Side-chain changes in a nanobody directed at a bacterial CAP domain protein

The target is a CAP domain-containing protein from Phytoactinopolyspora halotolerans, and the sequence used may represent only one of its domains.

Target sequence: MEDRVVELTNDERRAHGCEDLHVDDRLHQAAQSHSDDMAERNYMSHTSPEGEGPGDRAEAAGYPRWSGENIAMGYTTAEAVVEGWMKSEGHRANILNCESAAIGVGVAEGDDGIYWTQLFGYE

Starting nanobody sequence: EVQLVESGGGLVQAGGSLRLSCAASGSISSISLMGWYRQAPGKQRVVVASIFSGGLTFYSNSVKGRFTISRDNAKNTVYLQMNSLKPEDTAVYYCWLENEKYEQYWGQGTQVTVSS

Computed backbone of the complex, before any changes:
Amino acid sequence: MEDRVVELTNDERRAHGCEDLHVDDRLHQAAQSHSDDMAERNYMSHTSPEGEGPGDRAEAAGYPRWSGENIAMGYTTAEAVVEGWMKSEGHRANILNCESAAIGVGVAEGDDGIYWTQLFGYE
Amino acid sequence: EVQLVESGGGLVQAGGSLRLSCAASGSISSISLMGWYRQAPGKQRVVVASIFSGGLTFYSNSVKGRFTISRDNAKNTVYLQMNSLKPEDTAVYYCWLENEKYEQYWGQGTQVTVSS
């Protein structure tokens, strides 16, 4: 699922005139950790219950210059989640930010649905 | 400095409907995400539904198809229309929001009780 989200994201970027994003293992680690936590603790937020946001997670994984984050829950396919983000102005803007160079995706299945995190970076 | 005021809770028979409202006031930055959580007796507080400022919605599996979240951005108000209510929906329902600075705010909660 993660690889398909990356592929579909890059399809949208190419259609917009942006370069493809490369997968960065640190961004993947940060995104996967967040999806796992949301699924385990049943919350839907960029910020953990302890107050840690996307920048804190990226920094903890060793990535210095994150550029944006999209989250979702309840979608069951990569196609559905990317389509949903592209229909939302703020989420679409993160995907189509041509200054972003890297991506990490995390997917976690919880009892109340599938949680998705898409984390972008400048490097 | 941000206050969330919830209304609309109460007692209803199974199969009935309720509509929750929550208005945010105070020193409000741009609100990116609003939503509803619930906590049943002896259970953890869990997400029910959320909605981004652009209108993209998310639902937990247990309420999908029965509950509808909506928001009025001009009034900084979020709504939860709850249809086909079941006894297992009995809980305290909390309004919640997150702004663009990732600051979170919670309401005080409103009791929803669904009798069989």

Residues are numbered sequentially along each chain, without an antibody scheme. The site comprises a target loop from Asn42 to Ser48, a strand from Ile71 to Met73 that leads on to Tyr75, a mostly helical stretch from Gly84 to His91, and a loop bearing Asp112. The starting nanobody meets the strand and helical stretch with CDR2, and the Ser45 end of the first loop with CDR3. Its framework lies against the Asn42 end and Asp112.

All structures and binding outcomes here are computed predictions, with none measured experimentally. Each variant is built from, and compared with, the best design so far, called the reference.

1. With F52I in CDR2, the modelled interface deteriorates. Both side chains rest against target His91, so the contacts do not explain the difference, although a flat ring may suit the histidine better than a branched chain.

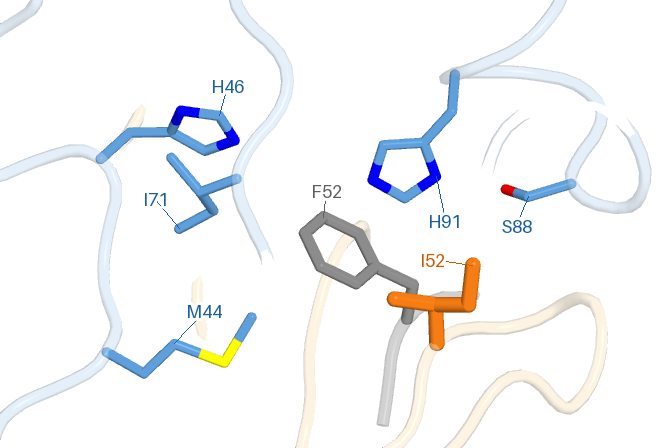
F52I with target Met44, Ile71 and His91; in close-ups the old side chain is gray, the new one orange and target residues blue. Each close-up shows one of several predicted models, with close polar atoms joined by dashes; only those that persist from model to model count as bonds in the text.

2. F58I in CDR2 and Y102G in CDR3 together come out ahead in the prediction, and both are carried forward. Ile58 keeps target Met44, Ala72 and Met73 but gives up Tyr75. Gly102 loses the tyrosine's packing against target His46, Pro54 and Trp66, along with its backbone hydrogen bond to Thr47. Meanwhile, binder Phe52 gains target Met44 and Ile71, and binder Leu56 trades target Ser88 for His91. CDR2 may be better seated, but neither change can be credited alone.

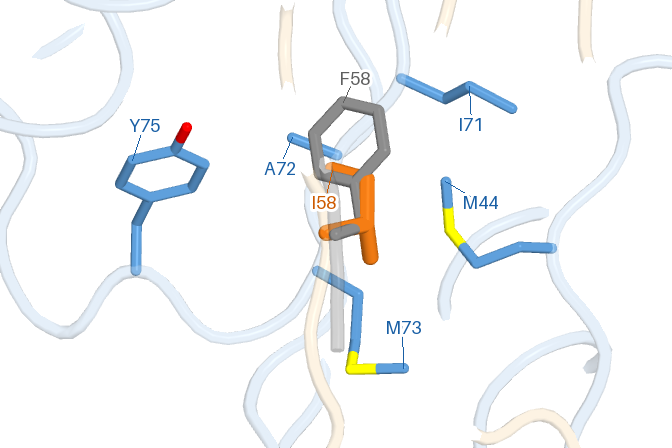
F58I with target Met44, Ala72, Met73 and Tyr75.

3. L56V in CDR2 is predicted to diminish binding sharply. Leucine spans target Tyr75, Gly84 and His91, whereas valine meets only Ser88, probably lacking the reach to bridge them.

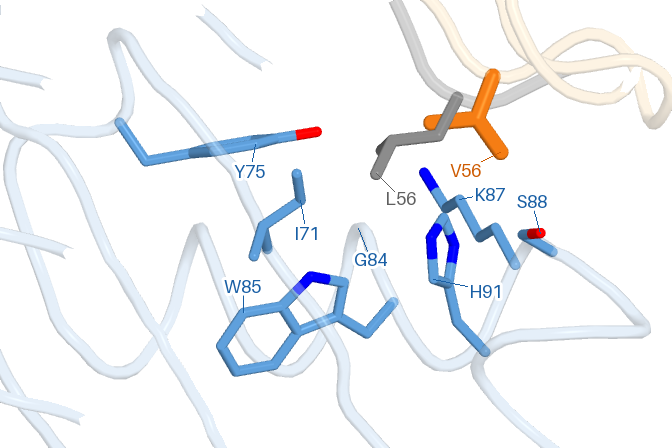
L56V with target Tyr75, Gly84, Ser88 and His91.

4. The F52N variant is expected to be a much weaker binder. Phe52 lies against target Met44, Ile71 and His91, and a small polar amide is plausibly a poor match for this largely nonpolar patch. The variant cannot be placed reliably, so its own contacts are unknown.

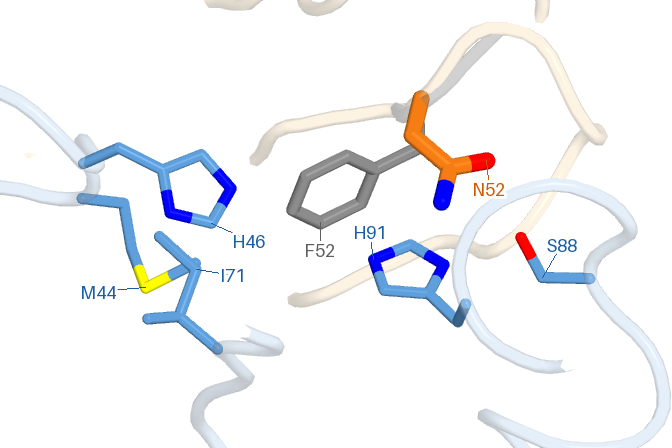
F52N, laid onto the reference pose, with target Met44, Ile71 and His91.

5. E98Y in CDR3 falls far behind in the prediction. Glu98 hydrogen-bonds to target Ser45, while the tyrosine variant has no dependable placement. A bulky ring may be unable to reproduce that polar link.

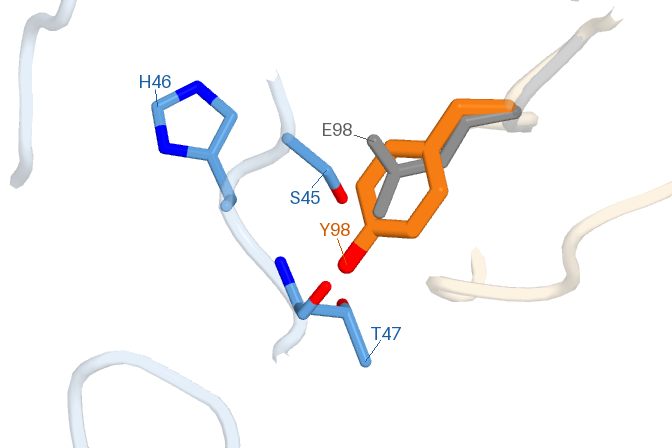
E98Y, laid onto the reference pose, with target Ser45, His46 and Thr47.

6. When S50L and I58T are combined in CDR2, the modelled interaction gets weaker. Leu50 presses on target Met44, which serine only grazes. Thr58 stays against target Met73 and hydrogen-bonds to its backbone, but leaves Met44 and Ala72. In the framework, Val47 loses its packing with target Asn42 and Tyr43, and Ser60 its hydrogen bond to target Asp112. The gains apparently fail to cover these losses.

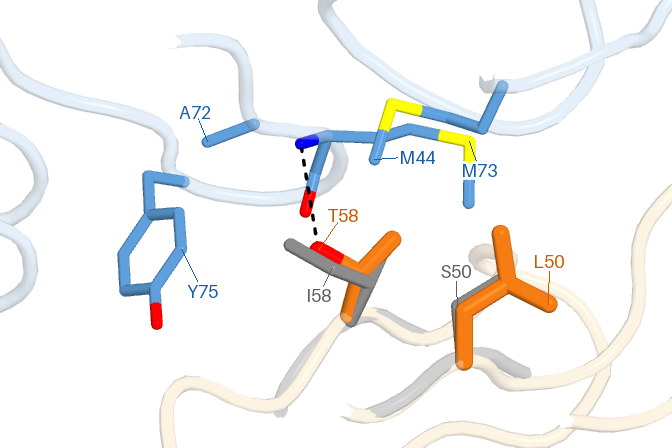
I58T and S50L with target Met44, Ala72 and Met73.

7. E98L makes the modelled interface deteriorate severely. The nanobody adopts a different pose, in which Leu98 merely brushes target Glu59. A leucine side chain cannot hydrogen-bond, which suggests that the glutamate's link to target Ser45 helps set the orientation.

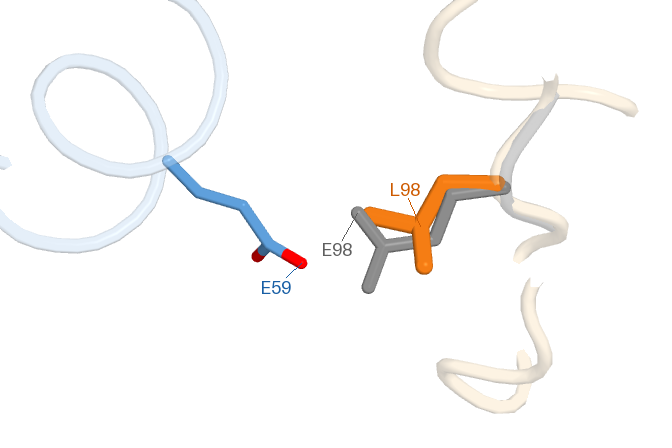
E98L with target Glu59, the reference laid onto the new pose.

8. Pairing L56P with I58Y is predicted to diminish binding greatly. Pro56 touches target Ser88 and His91 but loses Tyr75 and Gly84, while Tyr58 keeps the isoleucine's partners and adds target Tyr75. Binder Ser60, Asn61 and Ser62 all lose hydrogen bonds to target Asp112. Either the rigid proline or the larger ring could be responsible.

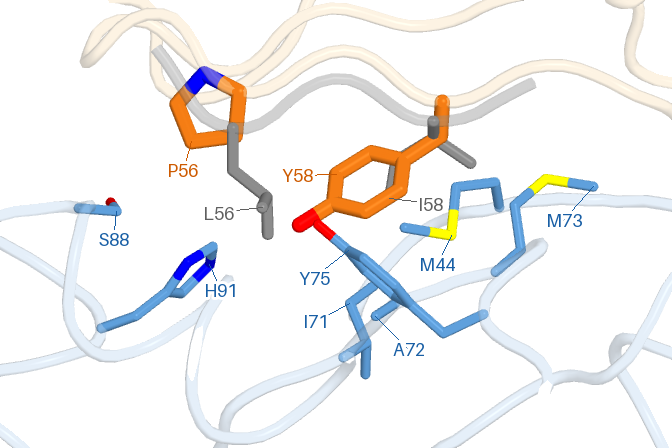
I58Y and L56P with target Met44, Met73, Tyr75, Ser88 and His91.

9. The modelled interaction becomes far weaker with L56R. The pose changes, and Arg56 lies against target Asp37, in place of leucine's Tyr75, Gly84 and His91. That patch probably cannot accommodate a long, charged side chain.

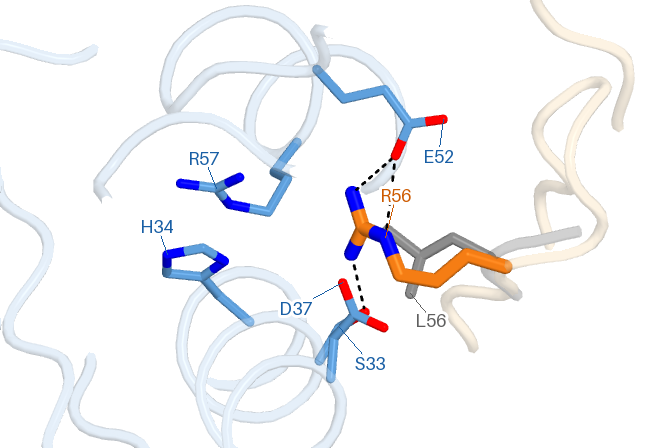
L56R with target His34 and Asp37, the reference laid onto the new pose.

10. W96Q in CDR3 is predicted to boost binding and joins the reference. Trp96 leans on target Ser45, whereas Gln96 makes no consistent target contact. However, binder Gly102 gains a backbone hydrogen bond to target Thr47, so removing the bulky indole may let CDR3 settle more closely against the loop.

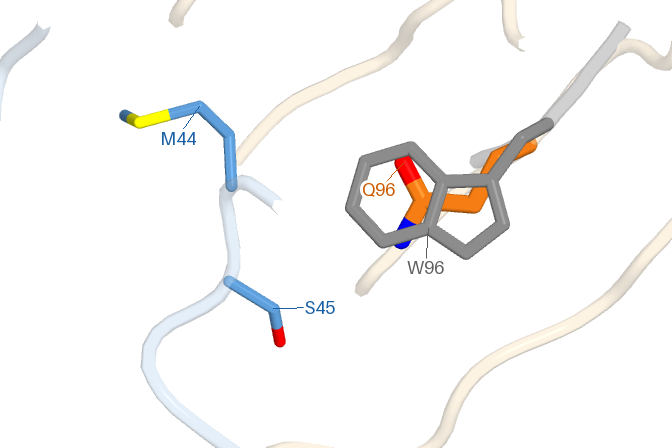
W96Q with target Met44 and Ser45.

11. L56S comes out far behind in the prediction. Serine only skims target Ser88 and His91, and presumably offers too little nonpolar surface to replace leucine against Tyr75, Gly84 and His91.

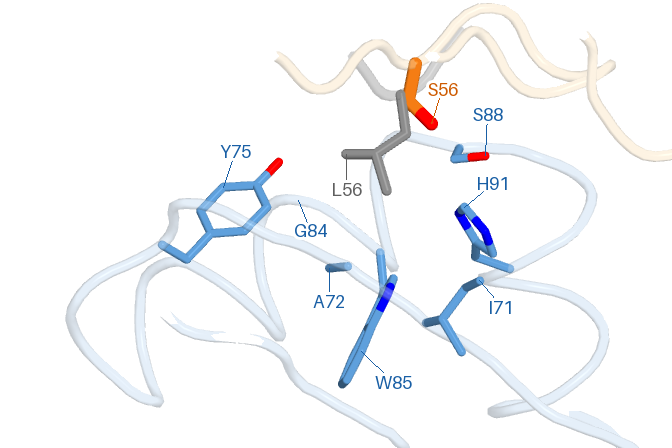
L56S with target Tyr75, Gly84, Ser88 and His91.

12. L33R in CDR1 together with S50R in CDR2 is expected to give a much weaker binder. Both original residues lightly touch target Met44, and Leu33 also grazes target Ser45. No reliable pose emerges, so crowding and repulsion between two large cations near the methionine is only a possible explanation.

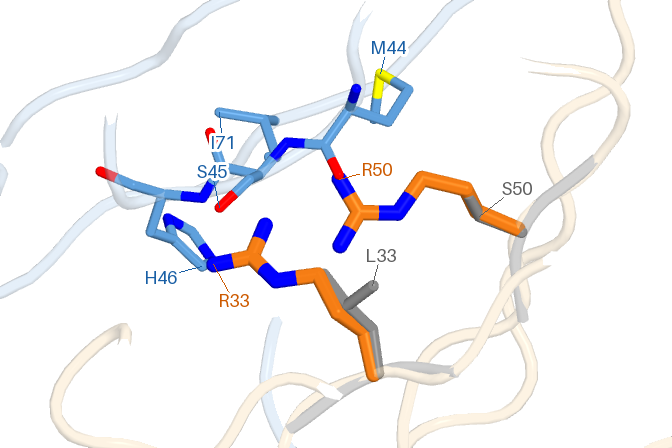
L33R and S50R, laid onto the reference pose, with target Met44 and Ser45.

13. With L56I, the modelled interface deteriorates sharply. Isoleucine retains target Gly84 and picks up Ser88, but loses Tyr75 and His91. Since the two residues are isomers, the position seems to depend on where the side chain branches, beyond size and hydrophobicity.

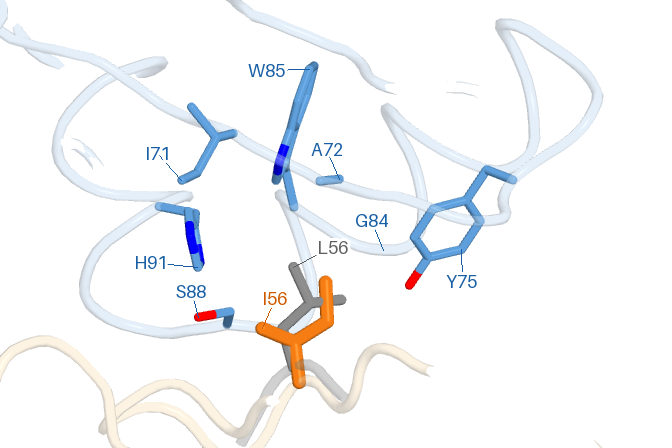
L56I with target Tyr75, Gly84, Ser88 and His91.

14. E98S greatly weakens the modelled interaction. In the current reference, Glu98 rests on target Ser45 and hydrogen-bonds to both it and the backbone of His46. The variant has no trustworthy pose, but serine, though polar, is probably too short to make these bonds.

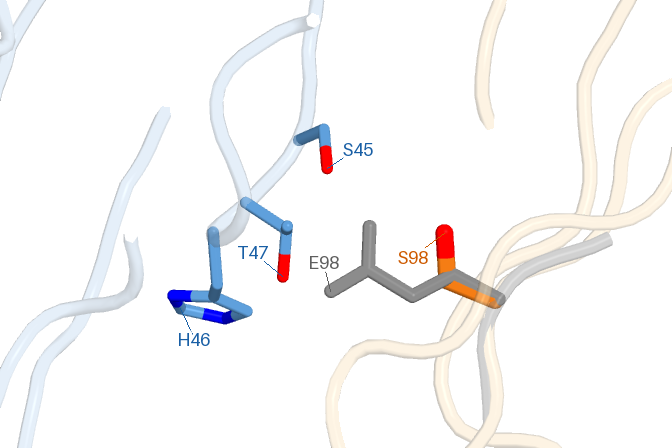
E98S, laid onto the reference pose, with target Ser45, His46 and Thr47.

15. The modelled interface improves with I58V, and this variant becomes the reference. Valine keeps the same target partners, Met44, Ala72 and Met73, while framework Gln44 loses its hydrogen bond to target Asn42. The contacts do not account for the gain, though the smaller side chain may fit more easily against the strand.

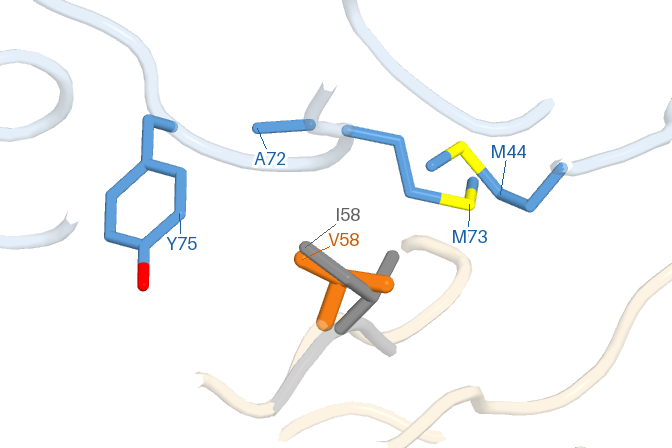
I58V with target Met44, Ala72 and Met73.

16. S32R in CDR1 comes out about level in the prediction and is not retained. Arginine lies against target His46, which serine scarcely reaches, but the added contact brings no evident benefit.

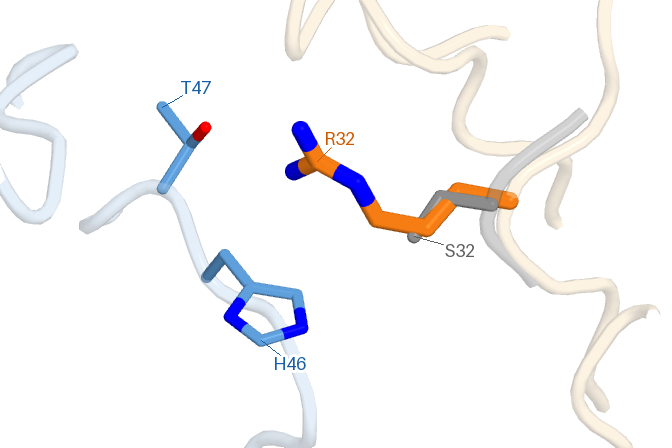
S32R with target His46 and Thr47.

17. S50M with L56H is expected to yield a far weaker binder. Met50 rests on target Met44, and His56 keeps leucine's target partners, adds Ser88 and hydrogen-bonds to Tyr75 and His91. However, binder Thr57 loses its backbone hydrogen bond to target Tyr75. Binder Glu98 gains a bond to target Thr47 but loses its packing on Ser45 and its bond to the His46 backbone. These losses, or the cost of burying a polar ring, may outweigh the new contacts; the two changes cannot be separated.

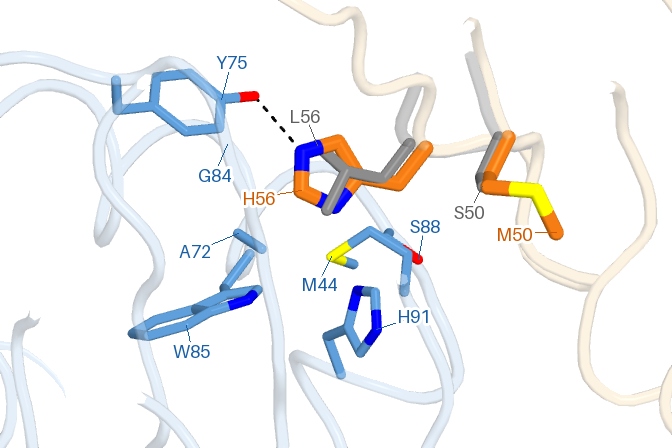
L56H and S50M with target Met44, Tyr75, Gly84 and His91.

The best design overall is variant 15, which carries F58V, W96Q and Y102G relative to the start. It comes out far ahead of the starting nanobody in the prediction, and its interface is modelled with confidence.

Final sequence: EVQLVESGGGLVQAGGSLRLSCAASGSISSISLMGWYRQAPGKQRVVVASIFSGGLTVYSNSVKGRFTISRDNAKNTVYLQMNSLKPEDTAVYYCQLENEKGEQYWGQGTQVTVSS

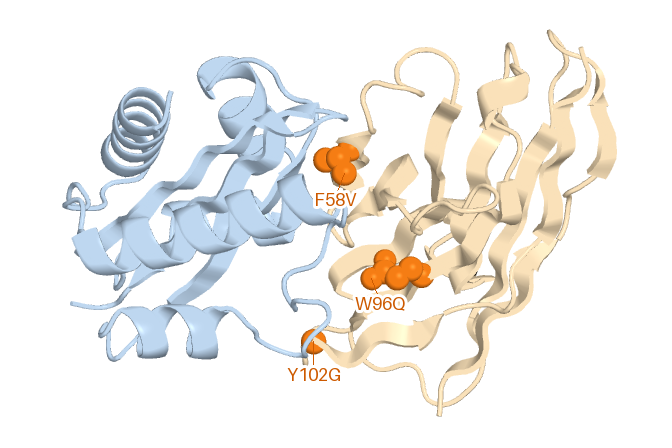
The final complex, with the target pale blue, the binder pale orange and side chains that differ from the start as orange spheres.

Against this target, the predictions favor a closely fitted, nonpolar CDR2. This means an aromatic Phe52 on target Met44, Ile71 and His91, specifically leucine at 56 across target Tyr75, Gly84 and His91, and a compact Val58 on target Met44, Ala72 and Met73. In CDR3 they favor polar contacts, with Glu98, Gln104 and the Gly102 backbone hydrogen-bonding to the target loop from Ser45 to Thr47, and glutamine preferred over tryptophan at 96. Framework Tyr37, Val46 and Val47 hold the target's Asn42 end, and framework Ser60 and Asn61 meet target Asp112, although no variant changes these positions.

The predictions disfavor every replacement tried for binder Phe52, Leu56 and Glu98. Larger residues at binder position 50 also fare poorly, but appear only alongside other changes. Overall, the predictions favor fit over added contact, since a smaller side chain can help where a larger one that touches more of the target does not.